# Lab notebook: a nanobody against a TIM barrel protein from Burkholderiales

## Starting point

The target is a xylose isomerase-like TIM barrel domain-containing protein from Burkholderiales; the sequence used may be one domain of it. The binder is a nanobody of 116 residues. Both chains are numbered sequentially from their first residue, so binder positions do not follow an antibody numbering scheme.

Target sequence: MSHKTPWKIGWCGPIDRAADMQAAGLDYIEVQLVPLGLEDDAAFAQAKAQVRELPLPALAMSYLFPHDFRLVGTQVDERRIRSYFDRVVEILALAKARTVVLGSGWTRNVPEGGSRARTEAQFLEALSWCADALKGGGTTLVIEPLNRKESNFINSVTEGVALAKKLSRPEVRGLADFYHMHEEDEPLSTLSRNAGWVRHIHLADTGRLNPGTGDYDYPEFMRQLKASGYDGLLSGECGFQGEPMAAMRHSLAFLRSFDL

Starting nanobody, the first reference: EVQLQASGGGLVQAGGSLRLSCAASRSTYDIIPMGWYRQAPGKQRELVASIHDSGIAYYPDSVKGRFAISRDNAENTVYLQMNSLKPEDTAVYYCNTIDSGFDQFWGQGTQVTVSS

A model of the two together, with the target as the first chain:
Amino acid sequence: MSHKTPWKIGWCGPIDRAADMQAAGLDYIEVQLVPLGLEDDAAFAQAKAQVRELPLPALAMSYLFPHDFRLVGTQVDERRIRSYFDRVVEILALAKARTVVLGSGWTRNVPEGGSRARTEAQFLEALSWCADALKGGGTTLVIEPLNRKESNFINSVTEGVALAKKLSRPEVRGLADFYHMHEEDEPLSTLSRNAGWVRHIHLADTGRLNPGTGDYDYPEFMRQLKASGYDGLLSGECGFQGEPMAAMRHSLAFLRSFDL
Amino acid sequence: EVQLQASGGGLVQAGGSLRLSCAASRSTYDIIPMGWYRQAPGKQRELVASIHDSGIAYYPDSVKGRFAISRDNAENTVYLQMNSLKPEDTAVYYCNTIDSGFDQFWGQGTQVTVSS
């Protein structure tokens, strides 16, 4: 008898792709939040109904903040951020989501003429507002590092974990995204060096296409992930080589091959 | 489906300037990165400039300091200001975007020809 790694494998996308993800055999959907339009009362009510009727679990959510939100700089609107995130927490609770991803690079870039120290202080304060709202709910906010082509703040797993450690709140942890690690030439050993602090994984392959279509070092990535003791979620966050359902099935079989 | 309409190409003397624009049709999903690629005869298509919804722009060394990308998010339009043009900038220029559903879209291309 072999024990499989207890990883659940899902895909990031719009909520209306849930049926296709179920048909492809994925364990869960990672729902994108911004398209749900949660600041509008009618859209918020609709989003709650959609989550209740999902054909597979929404164990993770991403695309967290609208494009006009800022967590740092001179245009931080604390009241709006907290009000919006309270609605996000209602959606997370309905879904029994395990993680919510904070990428949203537009919210956290070091402003022109600003300091990295002040940006960090503002970011940590905004994280504390989110941690307060998440308290007791069972969802962990995970800080997604982004490559430098997309954002100038938090460009490595190590940096995201360092911020989570500095905040010192149980509701906040790090995330590793294979695409961003690859683009930053970040060592895959970063995964085992940050064991216990990485609570979500995003996956891609060459050209940011689906796993198994390129030359990313999946054998080493999976070895490092196993060495870290990671037992959480693995989400595709990428485009597709060919037809999307066939691509998701191909990637699922590919990723499962490392469990056995 | 997103459709991309590119314009602004043409013939210019070395040292001159051109401004390309590319408008994306309305989409159910948000437009995240927008960018410009070029392909010269006999060469692979290469990234020239990109700008993400985070506001970060990127340029390879071959154009850095000469080209400037900008976007108008309200109009889903990206612009490429090309200054100090060289004959080696001669190519078909393509705009590109990826939406929040991870679907990728390309424009038809516009010819830029820089005479020596």

Every structure and every binding outcome in these pages is computed, and none has been measured in the lab.

In the starting model, all three CDR loops meet the target, mostly on its loops. From CDR1, Y29 lies against target P14, and D30 hydrogen-bonds to target Y63. CDR2 covers a wide patch: H52 sits on E150, D53 hydrogen-bonds to H67 and also touches W106, I56 rests on the stretch from N109 to N152, and Y58 covers K149. S54 is busiest, with its backbone bonded to N109, its side chain bonded to the backbone of E150, and a contact with W106. In CDR3, the backbones of S100 and G101 hydrogen-bond to Q32 and R17, F102 packs against E237 and C238, and D103 forms a salt bridge with R17.

Each mutant below is compared with the reference, meaning the best design so far.

## 1. F102V

The swap is in CDR3, where F102 lays its aromatic ring against target E237 and C238. Valine is also hydrophobic, but much smaller and not aromatic.

Versus the reference, F102V is predicted to bind worse. The model offers no trustworthy placement for V102, so its contacts can't be read. A likely reason is size: valine has less surface to cover the same patch. The starting design stays the reference.

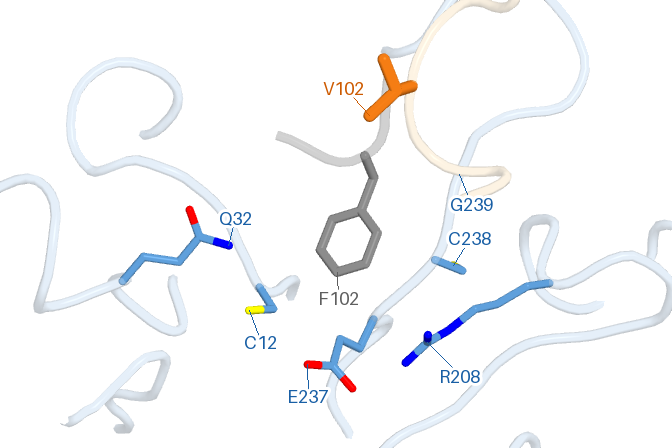
F102V laid onto the earlier design's pose, near target residues R208, E237 and C238, with the old side chain gray, the new one orange and the target blue. Here and below, any dashes link polar atoms that lie close in one sampled model; only those that persist from model to model count as bonds in the text.

## 2. D53N and D103W

This mutant carries two swaps. D53 in CDR2 hydrogen-bonds to target H67 and touches W106; asparagine is close in size but uncharged. D103 in CDR3 holds a salt bridge with target R17; tryptophan is large, aromatic and neutral.

I'd call D53N with D103W a predicted loser for binding the target. Neither new side chain is placed reliably. Tryptophan can't form a salt bridge with R17, which probably hurts, but the pair doesn't show how much each swap contributes. The reference is unchanged.

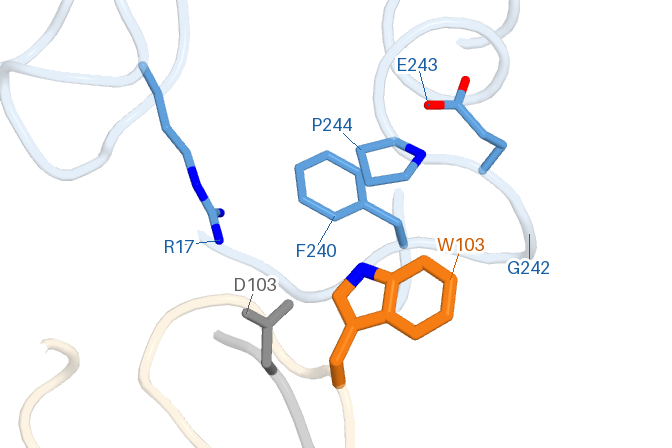
D103W laid onto the earlier design's pose, with target residues R17, F240 and E243 among those drawn.

## 3. S54T and S100A

S54 in CDR2 touches target W106 and bonds to N109 and E150. Threonine keeps the hydroxyl and adds a methyl group. S100 in CDR3 packs on Y63 while its backbone hydrogen-bonds to Q32; alanine drops the hydroxyl but keeps the backbone.

Against the reference, this double mutant likely loses on binding, according to the prediction. No dependable pose comes with it, so the fate of those bonds is unknown. The added bulk of threonine may crowd a closely packed spot, though S100A could equally be at fault. The starting design remains the reference.

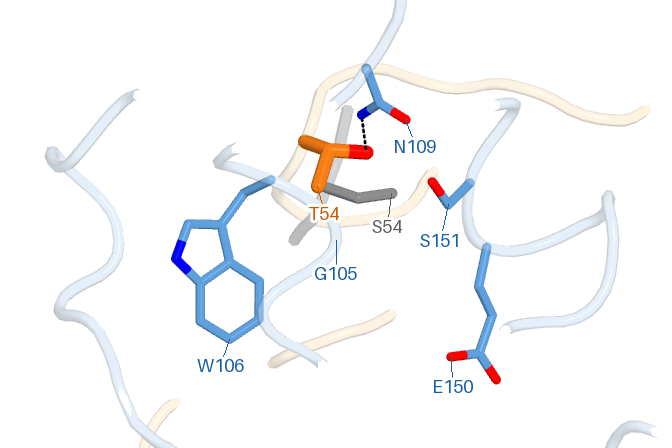
S54T beside target residues W106, N109 and E150.

## 4. Y58N and G101I

Y58, at the far end of CDR2, lays its ring over target K149. Asparagine is polar, shorter and has no ring. G101 in CDR3 has no side chain and reaches R17 through a backbone hydrogen bond; isoleucine adds a branched hydrophobic group there.

As a result of Y58N and G101I together, predicted affinity toward the target is lost. The model can't settle either new residue. Losing the aromatic surface over K149 is one plausible cause, but G101I is not separated from it here. The reference still stands.

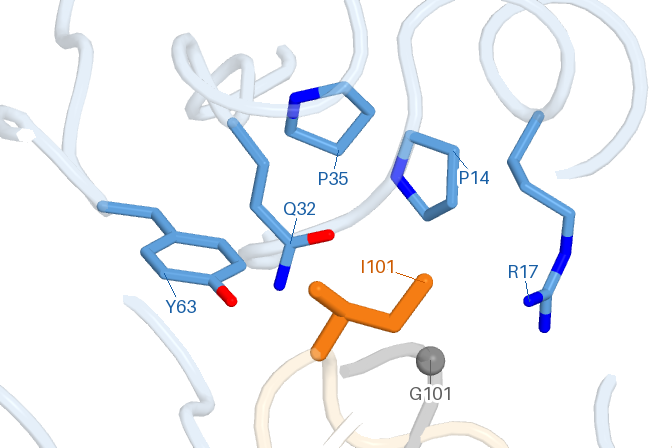
G101I near target residues P14, R17, Q32 and Y63.

## 5. I32L and A57K

Both positions lie in the CDR loops, I32 in CDR1 and A57 in CDR2, and neither makes a lasting contact with the target in the reference. Leucine rearranges the same hydrophobic bulk; lysine replaces a small side chain with a long, positively charged one.

Versus the reference, I32L with A57K is predicted to bind better. L32 now makes faint contact with target Y63 and H67, K57 still has no steady partner, and F102 extends its packing to R208. These changes are too small to explain the gain, and the two swaps can't be credited separately. This mutant becomes the new reference.

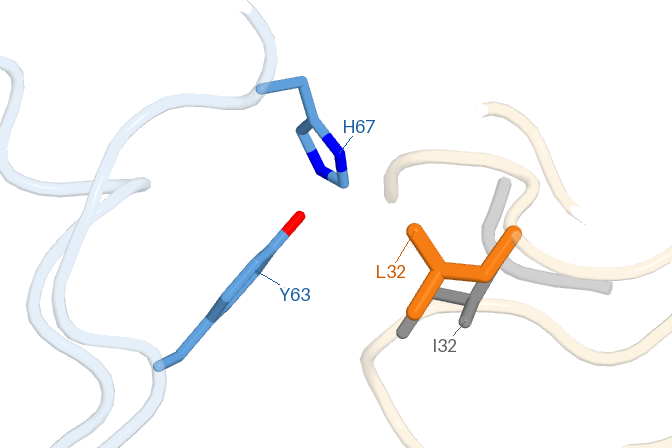
I32L beside target residues Y63 and H67.

## 6. L32I and H52F

L32I restores the starting residue in CDR1, where leucine only grazes target Y63 and H67; K57 stays. H52 in CDR2 sits against target E150, and phenylalanine swaps its polar ring for a purely hydrophobic one.

I'd call L32I with H52F a predicted loser for binding the target. F52 still covers E150, and I32 now packs on H67, so the altered positions keep their footing. The losses lie elsewhere: Y29 leaves P14, D30 gives up its hydrogen bond to Y63, and D103 gives up its salt bridge with R17. Those missing polar links may account for the drop, but not for which swap causes it. The trial 5 mutant stays the reference.

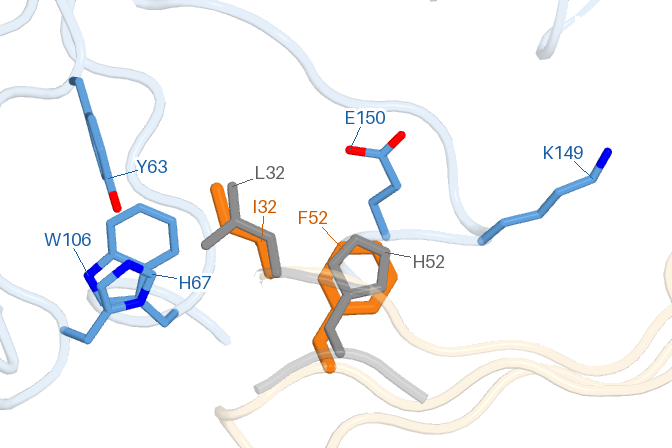
H52F and L32I, with target residues Y63, H67, W106 and E150.

## 7. D103W

Here the CDR3 swap from the second trial is made alone, on the newer reference. D103 again forms a salt bridge with target R17.

Against the reference, D103W likely loses on binding, and the predicted loss is large. W103 has no reliable pose. The simplest inference is the same as before: a bulky neutral side chain can't replace an acid that pairs with a positively charged arginine. With no partner swap present, this loss belongs to D103W. The reference holds.

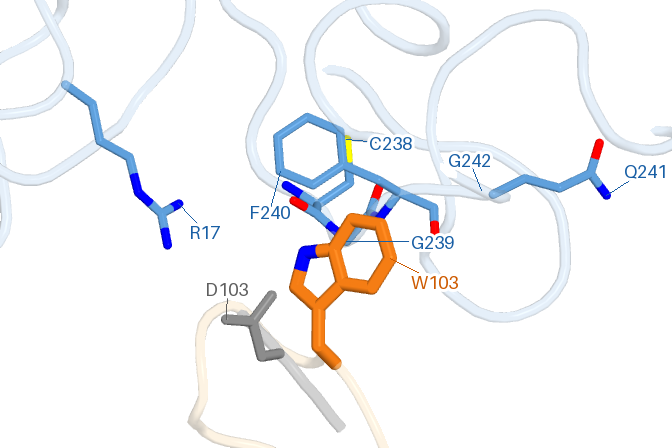
D103W laid onto the earlier design's pose, near target residues R17, F240 and Q241.

## 8. D30N and H52D

D30 in CDR1 hydrogen-bonds to target Y63; asparagine has a similar shape but no charge. H52 in CDR2 packs on target E150; aspartate is smaller and negatively charged.

As a result of D30N and H52D, much of the predicted affinity toward the target is lost. The contacts of both new residues remain unresolved. H52D places an acid close to the acidic E150, and repulsion between like charges is a reasonable suspect, although D30N may share the blame. The reference is kept.

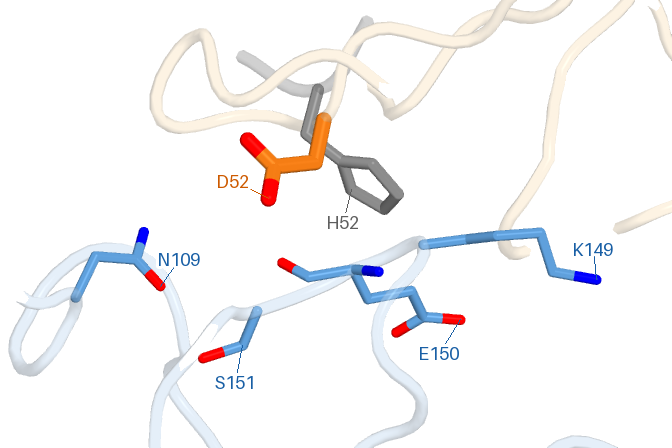
H52D laid onto the earlier design's pose, with target residues N109, K149 and E150.

## 9. Y29L and Y58L

Two tyrosines become leucines. Y29 in CDR1 rests on target P14, and Y58 in CDR2 covers K149. Leucine stays hydrophobic but loses both the ring and the hydroxyl.

Versus the reference, Y29L with Y58L is predicted to bind far worse. The model places neither leucine with confidence. The shared loss of aromatic surface fits the result, but the pair doesn't reveal which tyrosine matters more. The trial 5 mutant is still the reference.

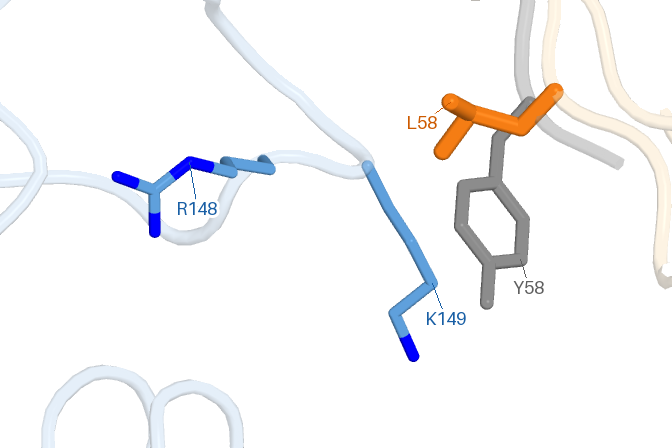
Y58L beside target residues R148 and K149.

## 10. G101L

G101 in CDR3 only skims target R17 in the current reference. Leucine gives this position a flexible hydrophobic side chain.

I'd call G101L a predicted winner for binding the target. L101 packs on P14, a contact glycine has no side chain to make. There is a price: Y29 leaves P14, D53 no longer packs on H67, and the D103 salt bridge with R17 disappears. The new hydrophobic contact presumably helps offset these losses. This mutant is carried forward as the reference.

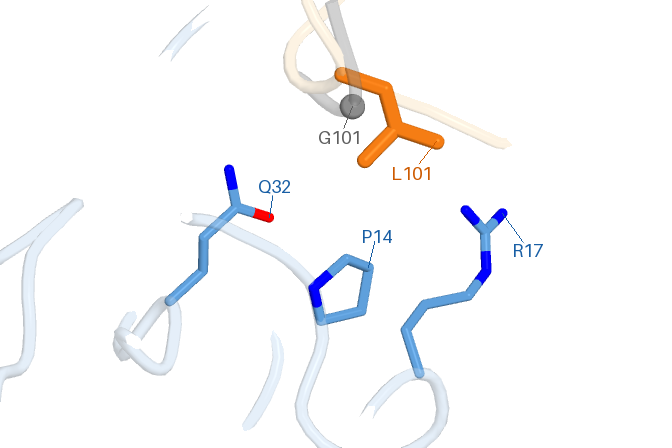
G101L near target residues P14, R17 and Q32.

## 11. D30R and F102I

D30 in CDR1 still hydrogen-bonds to target Y63; arginine is longer and reverses the charge. F102 in CDR3 packs on R208, E237 and C238; isoleucine is hydrophobic but not aromatic.

Against the reference, D30R with F102I likely loses on binding, by a wide predicted margin. Neither residue gets a credible position in the model. Swapping a small acid for a long, positively charged side chain may well break the link to Y63, but this mutant alone can't separate that from F102I. The reference stays put.

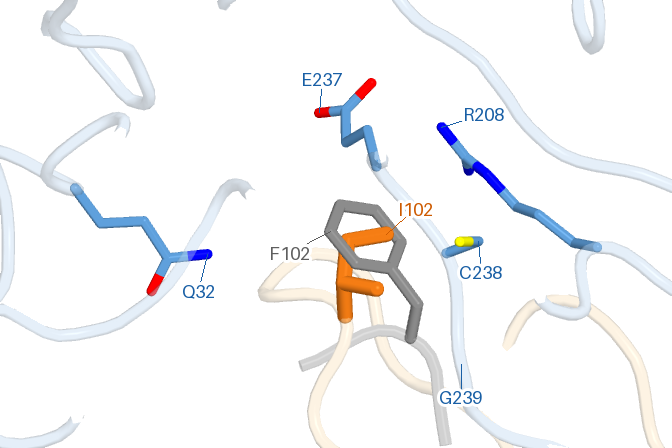
F102I with target residues R208, E237 and C238 among those drawn.

## 12. F102I

The same CDR3 swap is now made alone, on the same reference. F102 begins with its contacts to target R208, E237 and C238.

As a result of F102I, predicted affinity toward the target is neither gained nor lost, to a close approximation. I102 keeps all three contacts, while I56 in CDR2 lets go of N152. Isoleucine apparently has enough hydrophobic bulk for this patch. Set beside the previous mutant, this points to D30R, alone or in combination, as the source of that large loss. With no gain to carry, F102 stays in the reference.

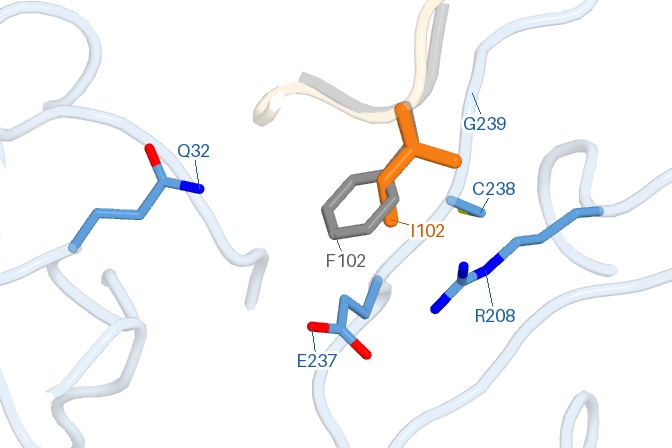
F102I against target residues R208, E237 and C238.

## 13. I98R

I98 sits in CDR3 without a steady target contact. Arginine is longer, positively charged and rich in hydrogen-bonding groups.

Versus the reference, I98R is predicted to bind better. The R98 side chain hydrogen-bonds to the backbone of target G207 and packs on R208. Its length and polarity probably let it use a loop that isoleucine leaves untouched, even with another arginine alongside. This mutant becomes the reference.

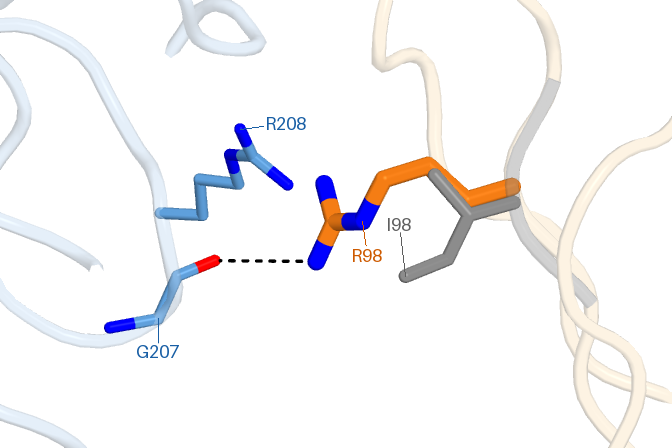
I98R beside target residues G207 and R208.

## 14. Y58N

This swap was seen earlier with G101I and now stands alone. Y58 in CDR2 covers target K149.

I'd call Y58N a predicted loser for binding the target. N58 still touches K149 and even hydrogen-bonds to its backbone, and S54 gains a side-chain bond to the backbone of E150. However, L47, a framework residue, loses its packing on K149. The lost aromatic surface seems to matter more than the added polar bonds. The I98R mutant remains the reference.

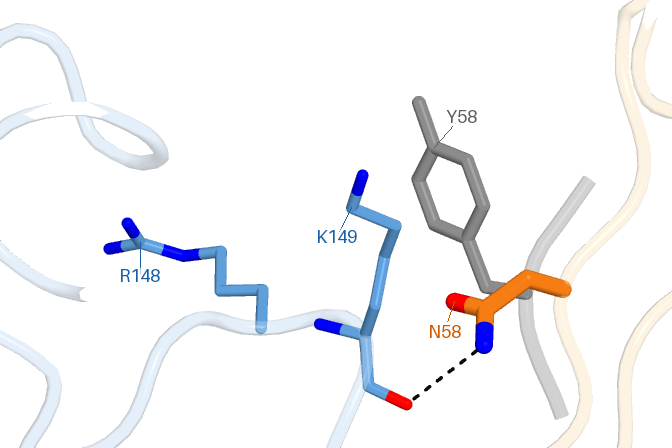
Y58N near target residues R148 and K149.

## The final design

The best design overall is the mutant from trial 13, which carries I32L, A57K, G101L and I98R. It is predicted to bind far better than the starting nanobody, and its modelled interface is confident.

Final nanobody: EVQLQASGGGLVQAGGSLRLSCAASRSTYDILPMGWYRQAPGKQRELVASIHDSGIKYYPDSVKGRFAISRDNAENTVYLQMNSLKPEDTAVYYCNTRDSLFDQFWGQGTQVTVSS

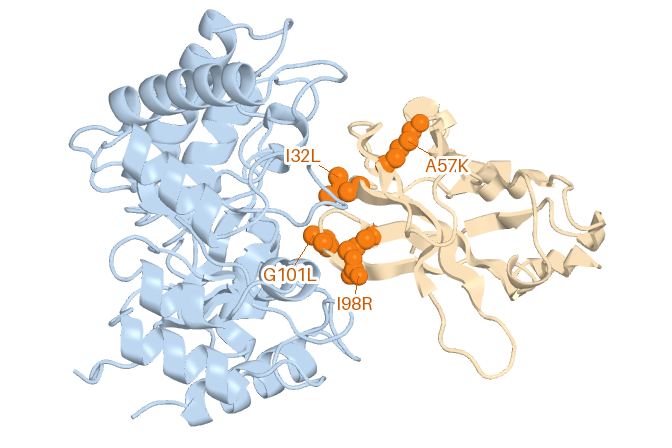
The whole final complex, with the target pale blue, the binder pale orange and the side chains that differ from the start shown as orange spheres.

## What this target wants from a binder

The predictions favor an aromatic residue at binder position 58, over target K149. Asparagine loses there even when it keeps touching the lysine, and leucine loses in company with Y29L.

In CDR3, they favor hydrophobic bulk at 102 against R208, E237 and C238: phenylalanine and isoleucine score alike, while valine, tried on an earlier reference, falls short. Leucine at 101 adds a useful contact with P14; isoleucine there remains an open question, since it was only tried with Y58N. Arginine at 98 earns its place by reaching G207 and R208.

Acids are favored at 30 and 103. D30 bonds to Y63, and arginine there looks harmful. Tryptophan at 103 loses both times, yet the final model shows no D103 salt bridge with R17, so that contact can't be the whole story.

H52, D53, S54 and S100 are best left alone, with less certainty, because their swaps were only tried in pairs. The gain from L32 and K57 is likewise shared. The main things to avoid are trimming the side chain at 102 to valine, stripping the ring from 58, placing a bulky neutral group at 103 and, more tentatively, bringing a negative charge up to E150.